# Side-chain swaps in a minibinder against a DUF1566 protein

An isoleucine on a target loop offers its hydrophobic side chain to two helices of our binder. Around it lie a proline, a second isoleucine and charged residues of both signs. The target is a DUF1566 domain-containing protein from Flavobacteriaceae, and the binder has 63 residues.

Target sequence: MKNIFKIILFLTSILTLSSCSKNDADNSQAIEIGDFYEGGIVFYLDDTGEHGLVCATKDLIQPMRWGYNDVLLNNTQQTIGSGLANTQAIAAAYPDIETAAKLCLNFEYNEYDDWYLPSLDELNLIYINKNKINPTAIANDGEAFQALDDDRSNYWSSSEGGEMNAWLIQFDTGVTKTYYKTYIQHMRAIRAF

Starting binder: DEVKRKLRDEIKDLVKDHQGPLPEEFYETLTKMFKTDSEEERKKYIKKYKEILEEVKKKKEKQ

Modelled complex:
């Protein structure tokens, strides 16, 4: 019942309302990558163009560890769409300590409280689109991604690499790599709309 | 705000070369530092986390 509703029924209203005039339809309401929308900046759209993912306009202020090296979760995914479940799995695995995942789940920003840590593939989409995202972030009370040419520009994903490490992206180069879960890295939270 | 963003950048710079696990007191001190609006308390927490990092460095150099 609930999940069928997300994908199948979205199309009928759009088709009846979206007819263009012959002369000029350039004032379309279409959501585009890089738009400020639903409390963040669009970096992913589904095939309808009505649902997707936004990233926050700024990093969480407190950089943080991913977790600890004494727990293999073995239940996270790298794929687009996995970030929320991954984030919840990390927070559940470390109930007694602060983690990047827990800080994202507790983040209240732009009137939303359903932020989470992106999966590796979601984070890579953000990196690929950063030149569209950064100007919109600055224009909306936020900040560009860190772009120093070393580990100060690393951003955590919610994707586990192994017992001792997790995936991140260095945002100056886009290099994906794993680092120890105990390392302190930046976080840019995302949410679905 | 600008003060907390500068602190964030200083933390990242200070820890970039400290790749082992840090004591839990370090993480607790960071949390308190970012939560407080008092400049006096913030200065106290800044001094404290730097002391913790110095102790970690000294242990590593003895190995």
């Amino acid at each position: 019942m609930k999940n069928i509703f997300k994908i199948i029924l979205f199309l009928t209203s759009i088709l009846t309302l979206s007819s263009c005039s012959k002369n000029d339809a350039d004032n379309s309401q279409a959501i585009e990558i890089g738009d400020f929308y639903e409390g963040g900046i669009v970096f992913y759209l589904d095939d309808t163009g009505e649902h997707g993912l936004v990233c926050a306009t700024k990093d969480l202020i407190q950089p943080m560890r991913w977790g600890y090296n004494d727990v293999l979760l073995n239940n996270t995914q790298q794929t687009i769409g996995s970030g929320l479940a991954n984030t919840q799995a990390i927070a559940a695995a470390y109930p007694d300590i602060e983690t990047a995942a827990k800080l994202c789940l507790n983040f209240e920003y732009n009137e939303y409280d359903d932020w989470y840590l992106p999966s590796l593939d979601e984070l890579n989409l953000i990196y690929i689109n950063k030149n569209k995202i950064n100007p919109t972030a600055i224009a909306n009370d936020g900040e560009a991604f860190q772009a120093l040419d070393d580990d100060r520009s690393n951003y955590w994903s919610s994707s586990e690499g192994g017992e001792m490490n997790a995936w991140l992206i260095q945002f100056d180069t886009g290099v994906t790599k794993t680092y120890y879960k105990t390392y302190i890295q930046h976080m840019r939270a995302i949410r679905a709309f | 705000d600008e003060v907390k963003r500068k602190l964030r950048d200083e933390i990242k710079d200070l820890v970039k070369d400290h790749q082992g696990p840090l004591p839990e007191e370090f993480y607790e001190t960071l949390t308190k530092m970012f939560k407080t609006d008092s400049e006096e308390e913030r200065k106290k927490y800044i001094k404290k986390y730097k002391e913790i990092l110095e102790e970690v460095k000294k242990k590593k150099e003895k190995q």

Every structure and binding effect here is computed rather than measured. Each round makes one swap in the best design so far, and only improvements carry forward.

## Round 1: Phe34→Gln

Binder Phe34, in helix 2, rests against target Ile61, Gln62 and Pro63. The predicted interface with glutamine is worse than that of the best design so far. Gln34 hydrogen-bonds to Gln62 but leaves the other two, suggesting that a polar bond cannot replace the ring's packing.

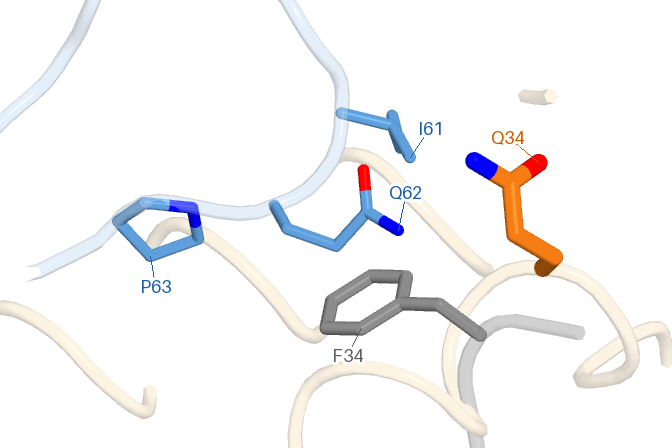
Phe34→Gln, with the old side chain gray, the new one orange, and target Ile61, Gln62 and Pro63 blue. Dashes in these pictures mark polar contacts in a single prediction; the text counts only contacts that most of the models share.

## Round 2: Glu24→Gln

Glu24, in binder helix 2, forms a salt bridge with target Arg65. With its charge removed, predicted binding is greatly reduced. Gln24 hydrogen-bonds to target Arg65 and Tyr68, apparently a poor substitute for pairing opposite charges.

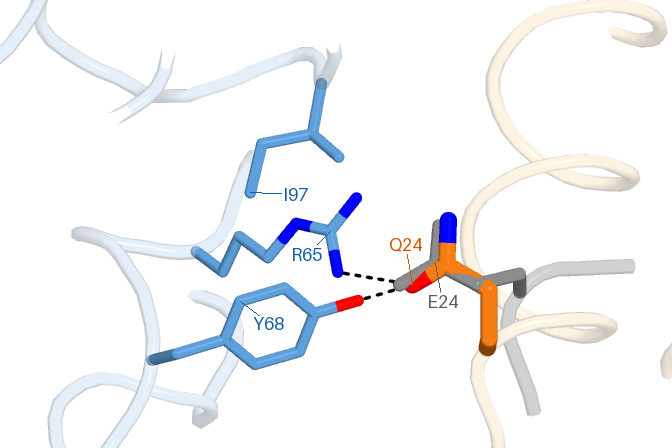
Glu24→Gln beside target Arg65, Tyr68 and Ile97.

## Round 3: Asp13→Leu

Asp13, in binder helix 1, makes a salt bridge with target Arg152. The modelled interaction is essentially unaffected by leucine, so Asp13 stays. Leu13 still lies against Arg152, so either packing compensates or this bridge contributes little.

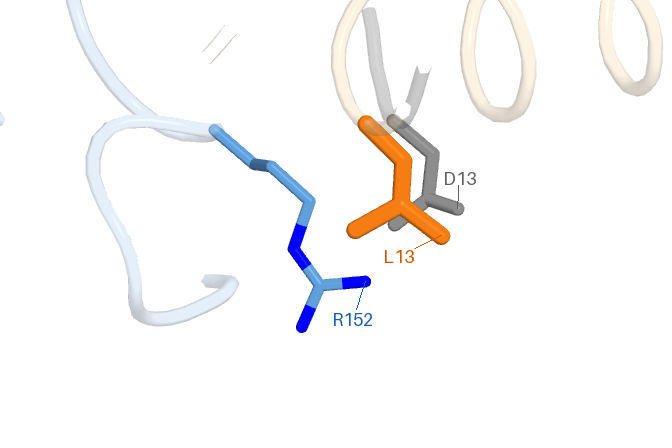
Asp13→Leu beside target Arg152.

## Round 4: Pro21→Ser

Pro21, in the loop between the binder's first two helices, contacts target Thr182. Put simply, serine is predicted to make the binder stick far less tightly. No reliable bound arrangement emerges, so we can only guess that proline's rigidity helps shape the loop.

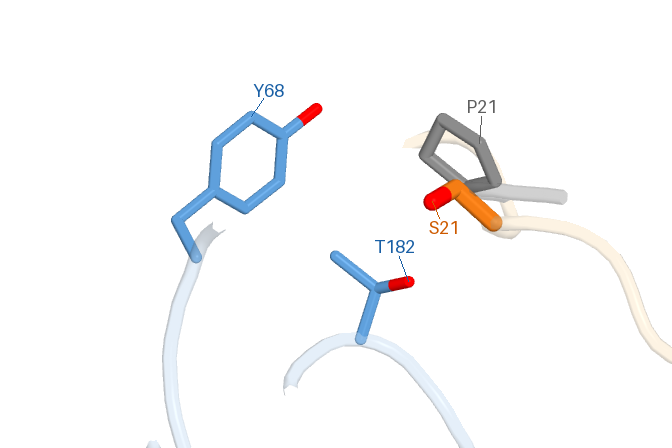
Pro21→Ser laid onto the earlier pose, near target Tyr68 and Thr182.

## Round 5: Glu24→Phe

An aromatic ring now replaces binder Glu24, the partner of target Arg65. The computed interface rates far below that of the best design so far. The variant cannot be placed with confidence, but like glutamine it lacks the negative charge, a plausible shared cause.

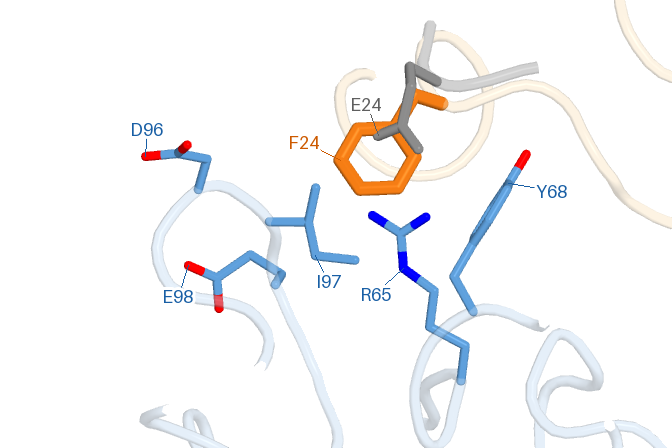
Glu24→Phe laid onto the earlier pose, near target Arg65, Tyr68 and Ile97.

## Round 6: Gly20→Leu

Gly20, in the binder's loop, only grazes target Thr182 and Tyr183. With leucine in place, predicted binding is roughly maintained, and glycine stays. Leu20 merely brushes Tyr183, so its bulk seems to find little use.

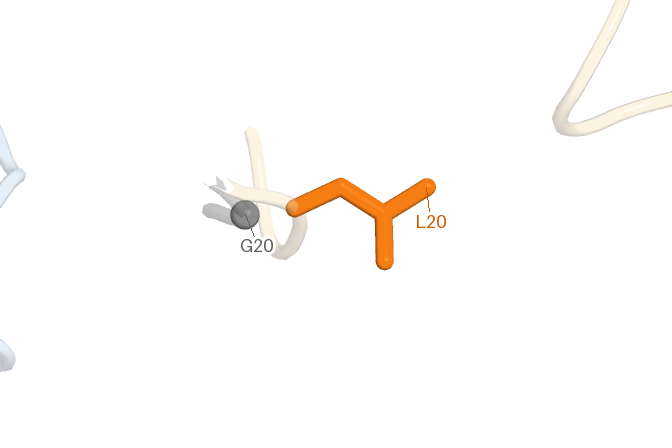
Gly20→Leu, with no target residue close enough to draw.

## Round 7: Lys16→Asn

Lys16, in binder helix 1, lies against target Arg152. The modelled interaction suffers badly with asparagine. Asn16 still touches Arg152, so the local contact does not explain the drop. Indirect losses may: binder Arg8 loses its salt bridge to target Asp59, and binder Lys12 loses contacts with target Pro63 and the Ile184 backbone.

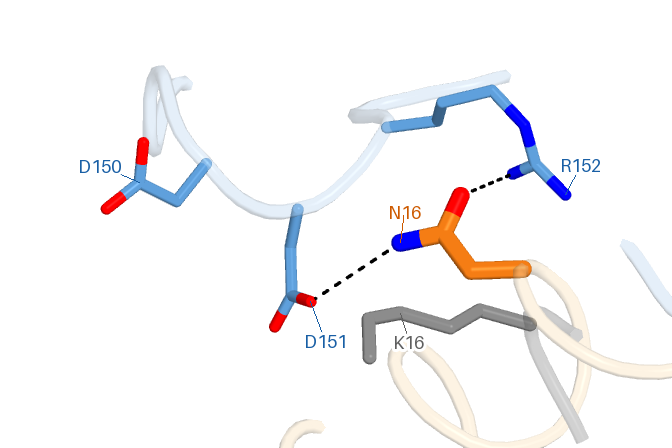
Lys16→Asn beside target Asp150, Asp151 and Arg152.

## Round 8: Phe34→His

Histidine puts a smaller, more polar ring where binder Phe34 covers target Ile61, Gln62 and Pro63. This binder is expected to hold on much less tightly. Its position on the target is uncertain, but aromatic character alone appears insufficient.

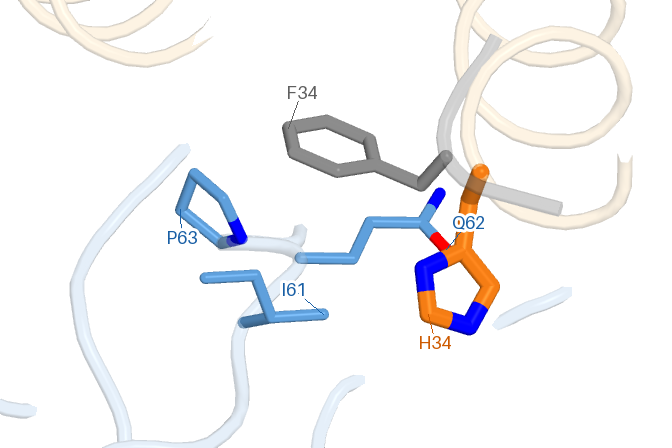
Phe34→His laid onto the earlier pose, near target Ile61, Gln62 and Pro63.

## Round 9: Lys12→Tyr

Lys12, in binder helix 1, touches target Pro63, Arg152 and His186, and hydrogen-bonds to Gln185 and the backbones of Asp151 and Ile184. The predicted interface with tyrosine is worse than that of the best design so far. Tyr12 meets Arg152, Gln185 and His186 but loses Pro63 and the hydrogen bonds. A rigid ring may fit this space less well than a flexible chain.

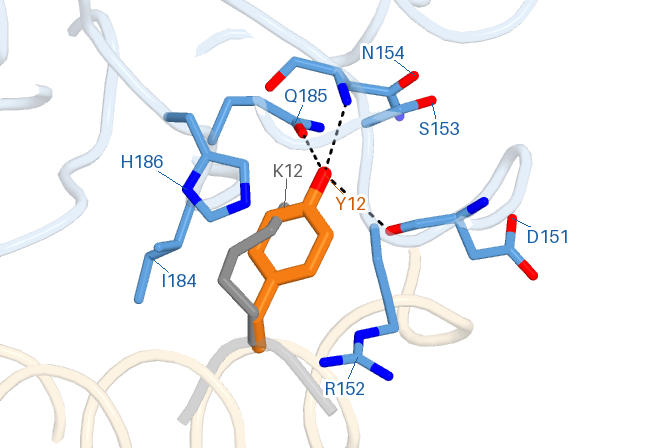
Lys12→Tyr among target Arg152, Ile184, Gln185 and His186.

## Round 10: Thr31→Ala

Thr31, in binder helix 2, hydrogen-bonds to target Gln62. With alanine there, computed binding is reduced. Ala31 has no hydroxyl and hardly reaches Gln62, so the missing bond is the likely cost.

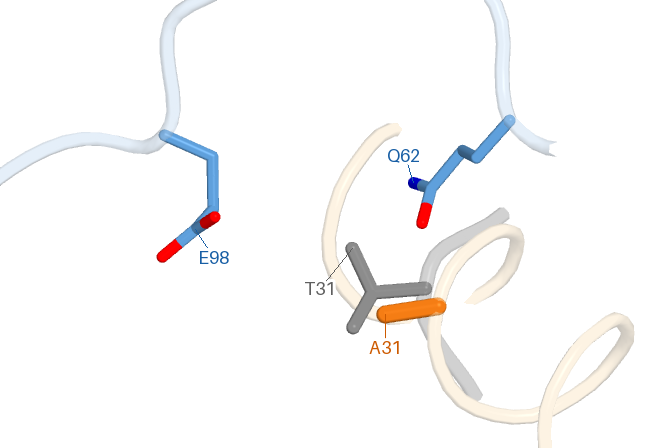
Thr31→Ala beside target Gln62 and Glu98.

## Round 11: Ile11→Val

Ile11, in binder helix 1, makes only glancing contact with target Pro63. The modelled interaction benefits from valine, and the swap carries forward. Val11 settles against Pro63, while binder Lys12 and Leu30 gain packing against target Ile184. Trimming one carbon may let the helices seat better, although contacts with target Thr182 and Met64 are lost.

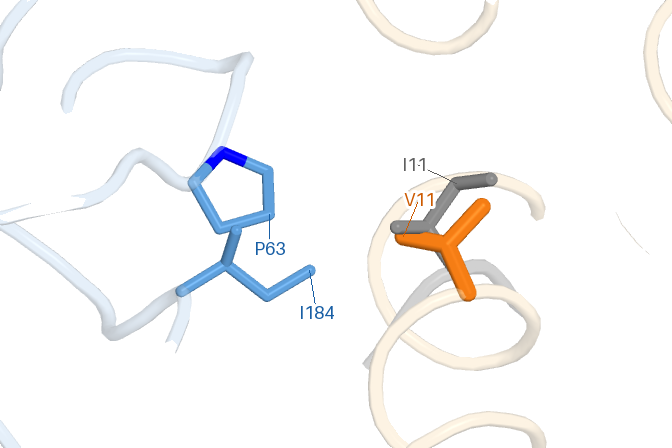
Ile11→Val beside target Pro63 and Ile184.

## Round 12: Arg8→Glu

Arg8, in binder helix 1, lies across target Ile61, Pro63 and His186 and forms a salt bridge with Glu143. Reversing its charge is predicted to loosen binding greatly. Of those partners, Glu8 keeps only Ile61, and the binder shifts on the target. The acidic target residues Asp59 and Glu143 probably repel the new carboxylate.

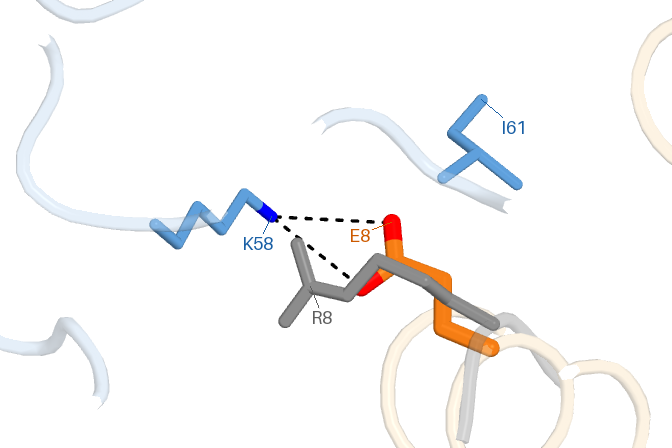
Arg8→Glu near target Lys58 and Ile61, with the old binder laid onto the new pose.

## Round 13: Phe34→Leu

Leucine offers a branched hydrocarbon where binder Phe34 spans target Ile61, Gln62 and Pro63. The computed interface is far worse than that of the best design so far. Leu34 misses Pro63, as glutamine does, and binder Leu30 leaves target Ile184. Hydrophobicity without the matching shape seems inadequate.

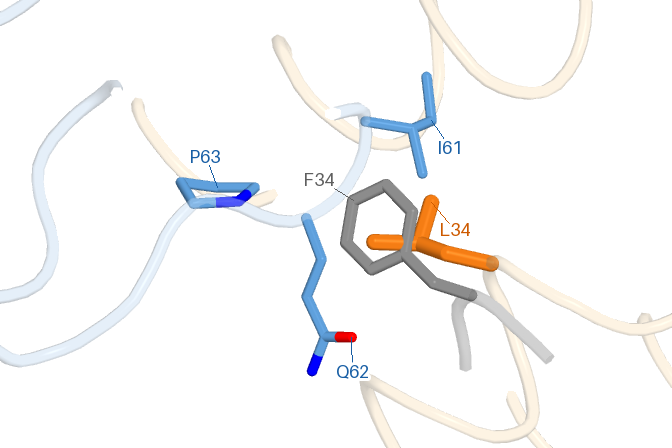
Phe34→Leu beside target Ile61, Gln62 and Pro63.

## Round 14: Lys16→Trp

Binder Lys16 now sits near the like charge of target Arg152. With tryptophan substituted, predicted binding is reduced. Trp16 spreads over target Asp150, Asp151 and Arg152, while binder Leu30 loses target Ile184. Since asparagine also fares poorly, lysine's charge may suit the nearby aspartates despite the arginine.

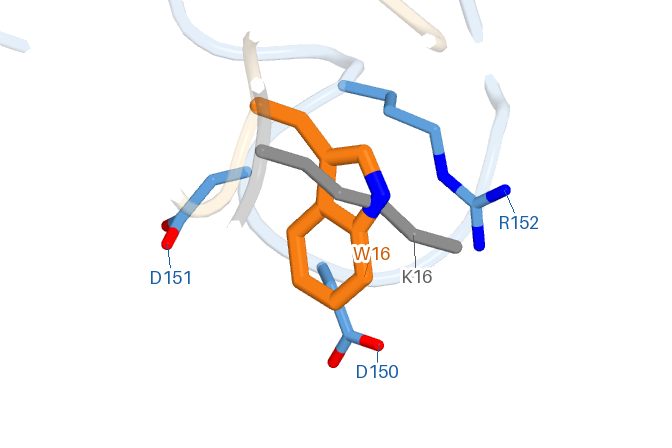
Lys16→Trp beside target Asp150, Asp151 and Arg152.

## Round 15: Phe34→Trp

A larger ring system replaces binder Phe34 over target Ile61, Gln62 and Pro63. The modelled interaction suffers severely. Despite its size, Trp34 contacts only Ile61 and Gln62, and binder Leu30 again leaves target Ile184. This strengthens the inference that phenylalanine's particular fit against Pro63 matters.

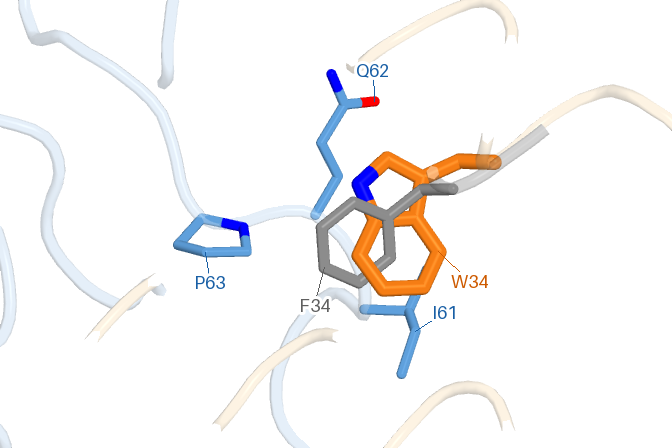
Phe34→Trp beside target Ile61, Gln62 and Pro63.

## Round 16: Lys12→Met

Binder Lys12 now touches target Pro63, Arg152, Ile184 and His186, and still hydrogen-bonds to Asp151, Ile184 and Gln185. Put simply, methionine is predicted to make the binder stick more tightly, and it is kept. Met12 gives up the hydrogen bonds but, unlike tyrosine, nestles against Pro63 and Ile184 as well as His186. It probably fills the space without the cost of burying a charge. Binder Arg5 also gains packing against target Glu143.

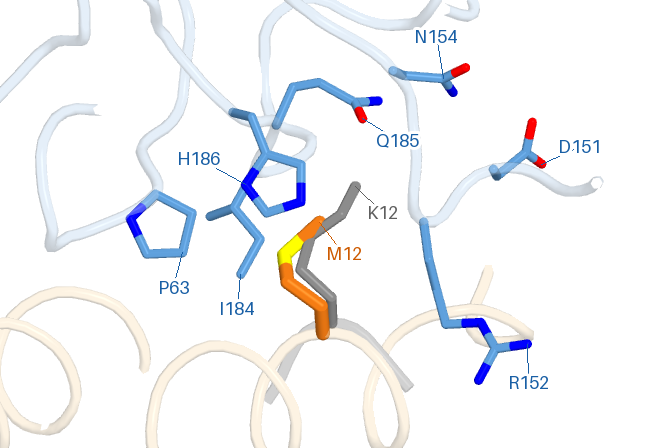
Lys12→Met among target Pro63, Arg152, Ile184 and His186.

## Round 17: Tyr27→Asp

Tyr27, in binder helix 2, leans on target Arg65 and Ile184 and hydrogen-bonds to the Thr182 backbone. The predicted interface with aspartate falls far below that of the best design so far. Asp27 forms a salt bridge with Arg65, but binder Glu24 loses its own. The swap seems to trade one bridge for another while sacrificing tyrosine's reach to Ile184 and Thr182.

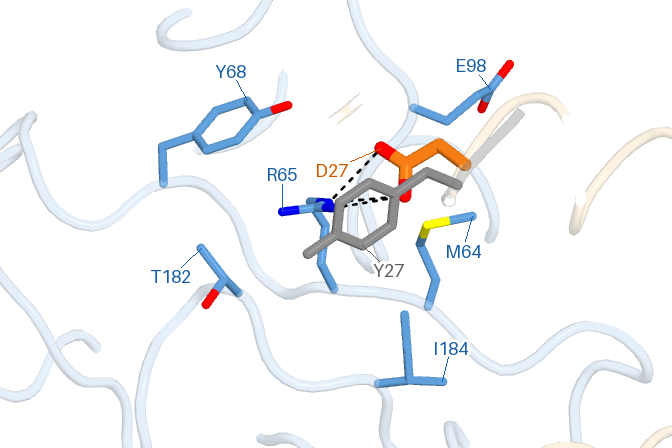
Tyr27→Asp among target Arg65, Thr182 and Ile184.

## Round 18: Lys60→Arg

Lys60, in binder helix 3, has no lasting contact with the target. With arginine there, computed binding is about the same, so lysine stays. Arg60 finds no steady partner either, as expected away from the interface.

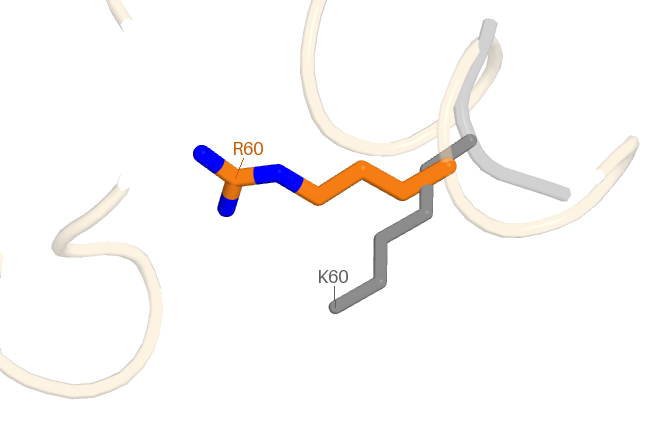
Lys60→Arg, with no target residue close enough to draw.

## The final design: Ile11→Val and Lys12→Met

The best design overall carries these two swaps. It is predicted to bind far better than the start, and its interface is modelled with confidence.

Final binder: DEVKRKLRDEVMDLVKDHQGPLPEEFYETLTKMFKTDSEEERKKYIKKYKEILEEVKKKKEKQ

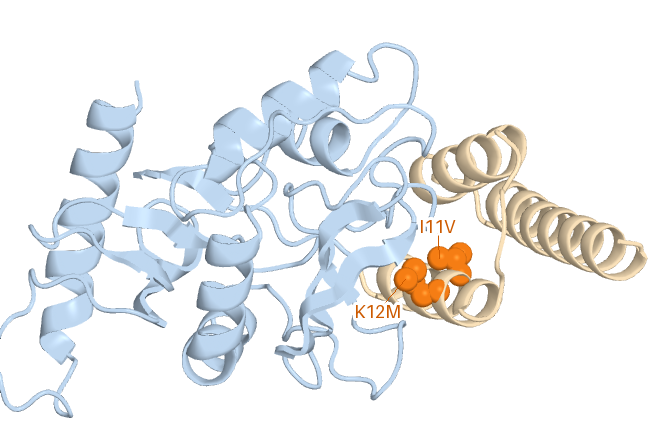
The final complex, with the target pale blue, the binder pale orange, and the Ile11→Val and Lys12→Met side chains as orange spheres.

## What this target wants

The predictions favor closely fitted nonpolar side chains over target Ile61, Pro63 and Ile184. On the binder, that means a compact valine at 11, a flexible methionine at 12 and phenylalanine at 34. Binder Val15, Phe26, Tyr27 and Leu30 gather around target Ile184, with the tyrosine also bonding to the target backbone.

Around this core, they favor complementary polar groups: binder Arg8 facing target Asp59 and Glu143, binder Glu24 facing target Arg65, and the hydroxyl of binder Thr31 facing target Gln62. The binder's Lys16 and Pro21 are also preferred, for less certain reasons, while positions 13, 20 and 60 tolerate the one alternative tried at each.

The predictions argue against reversing the charge at 8, removing it at 16 or 24, placing tyrosine at 12, or giving up the existing rings at 27 and 34, even for a new hydrogen bond or salt bridge.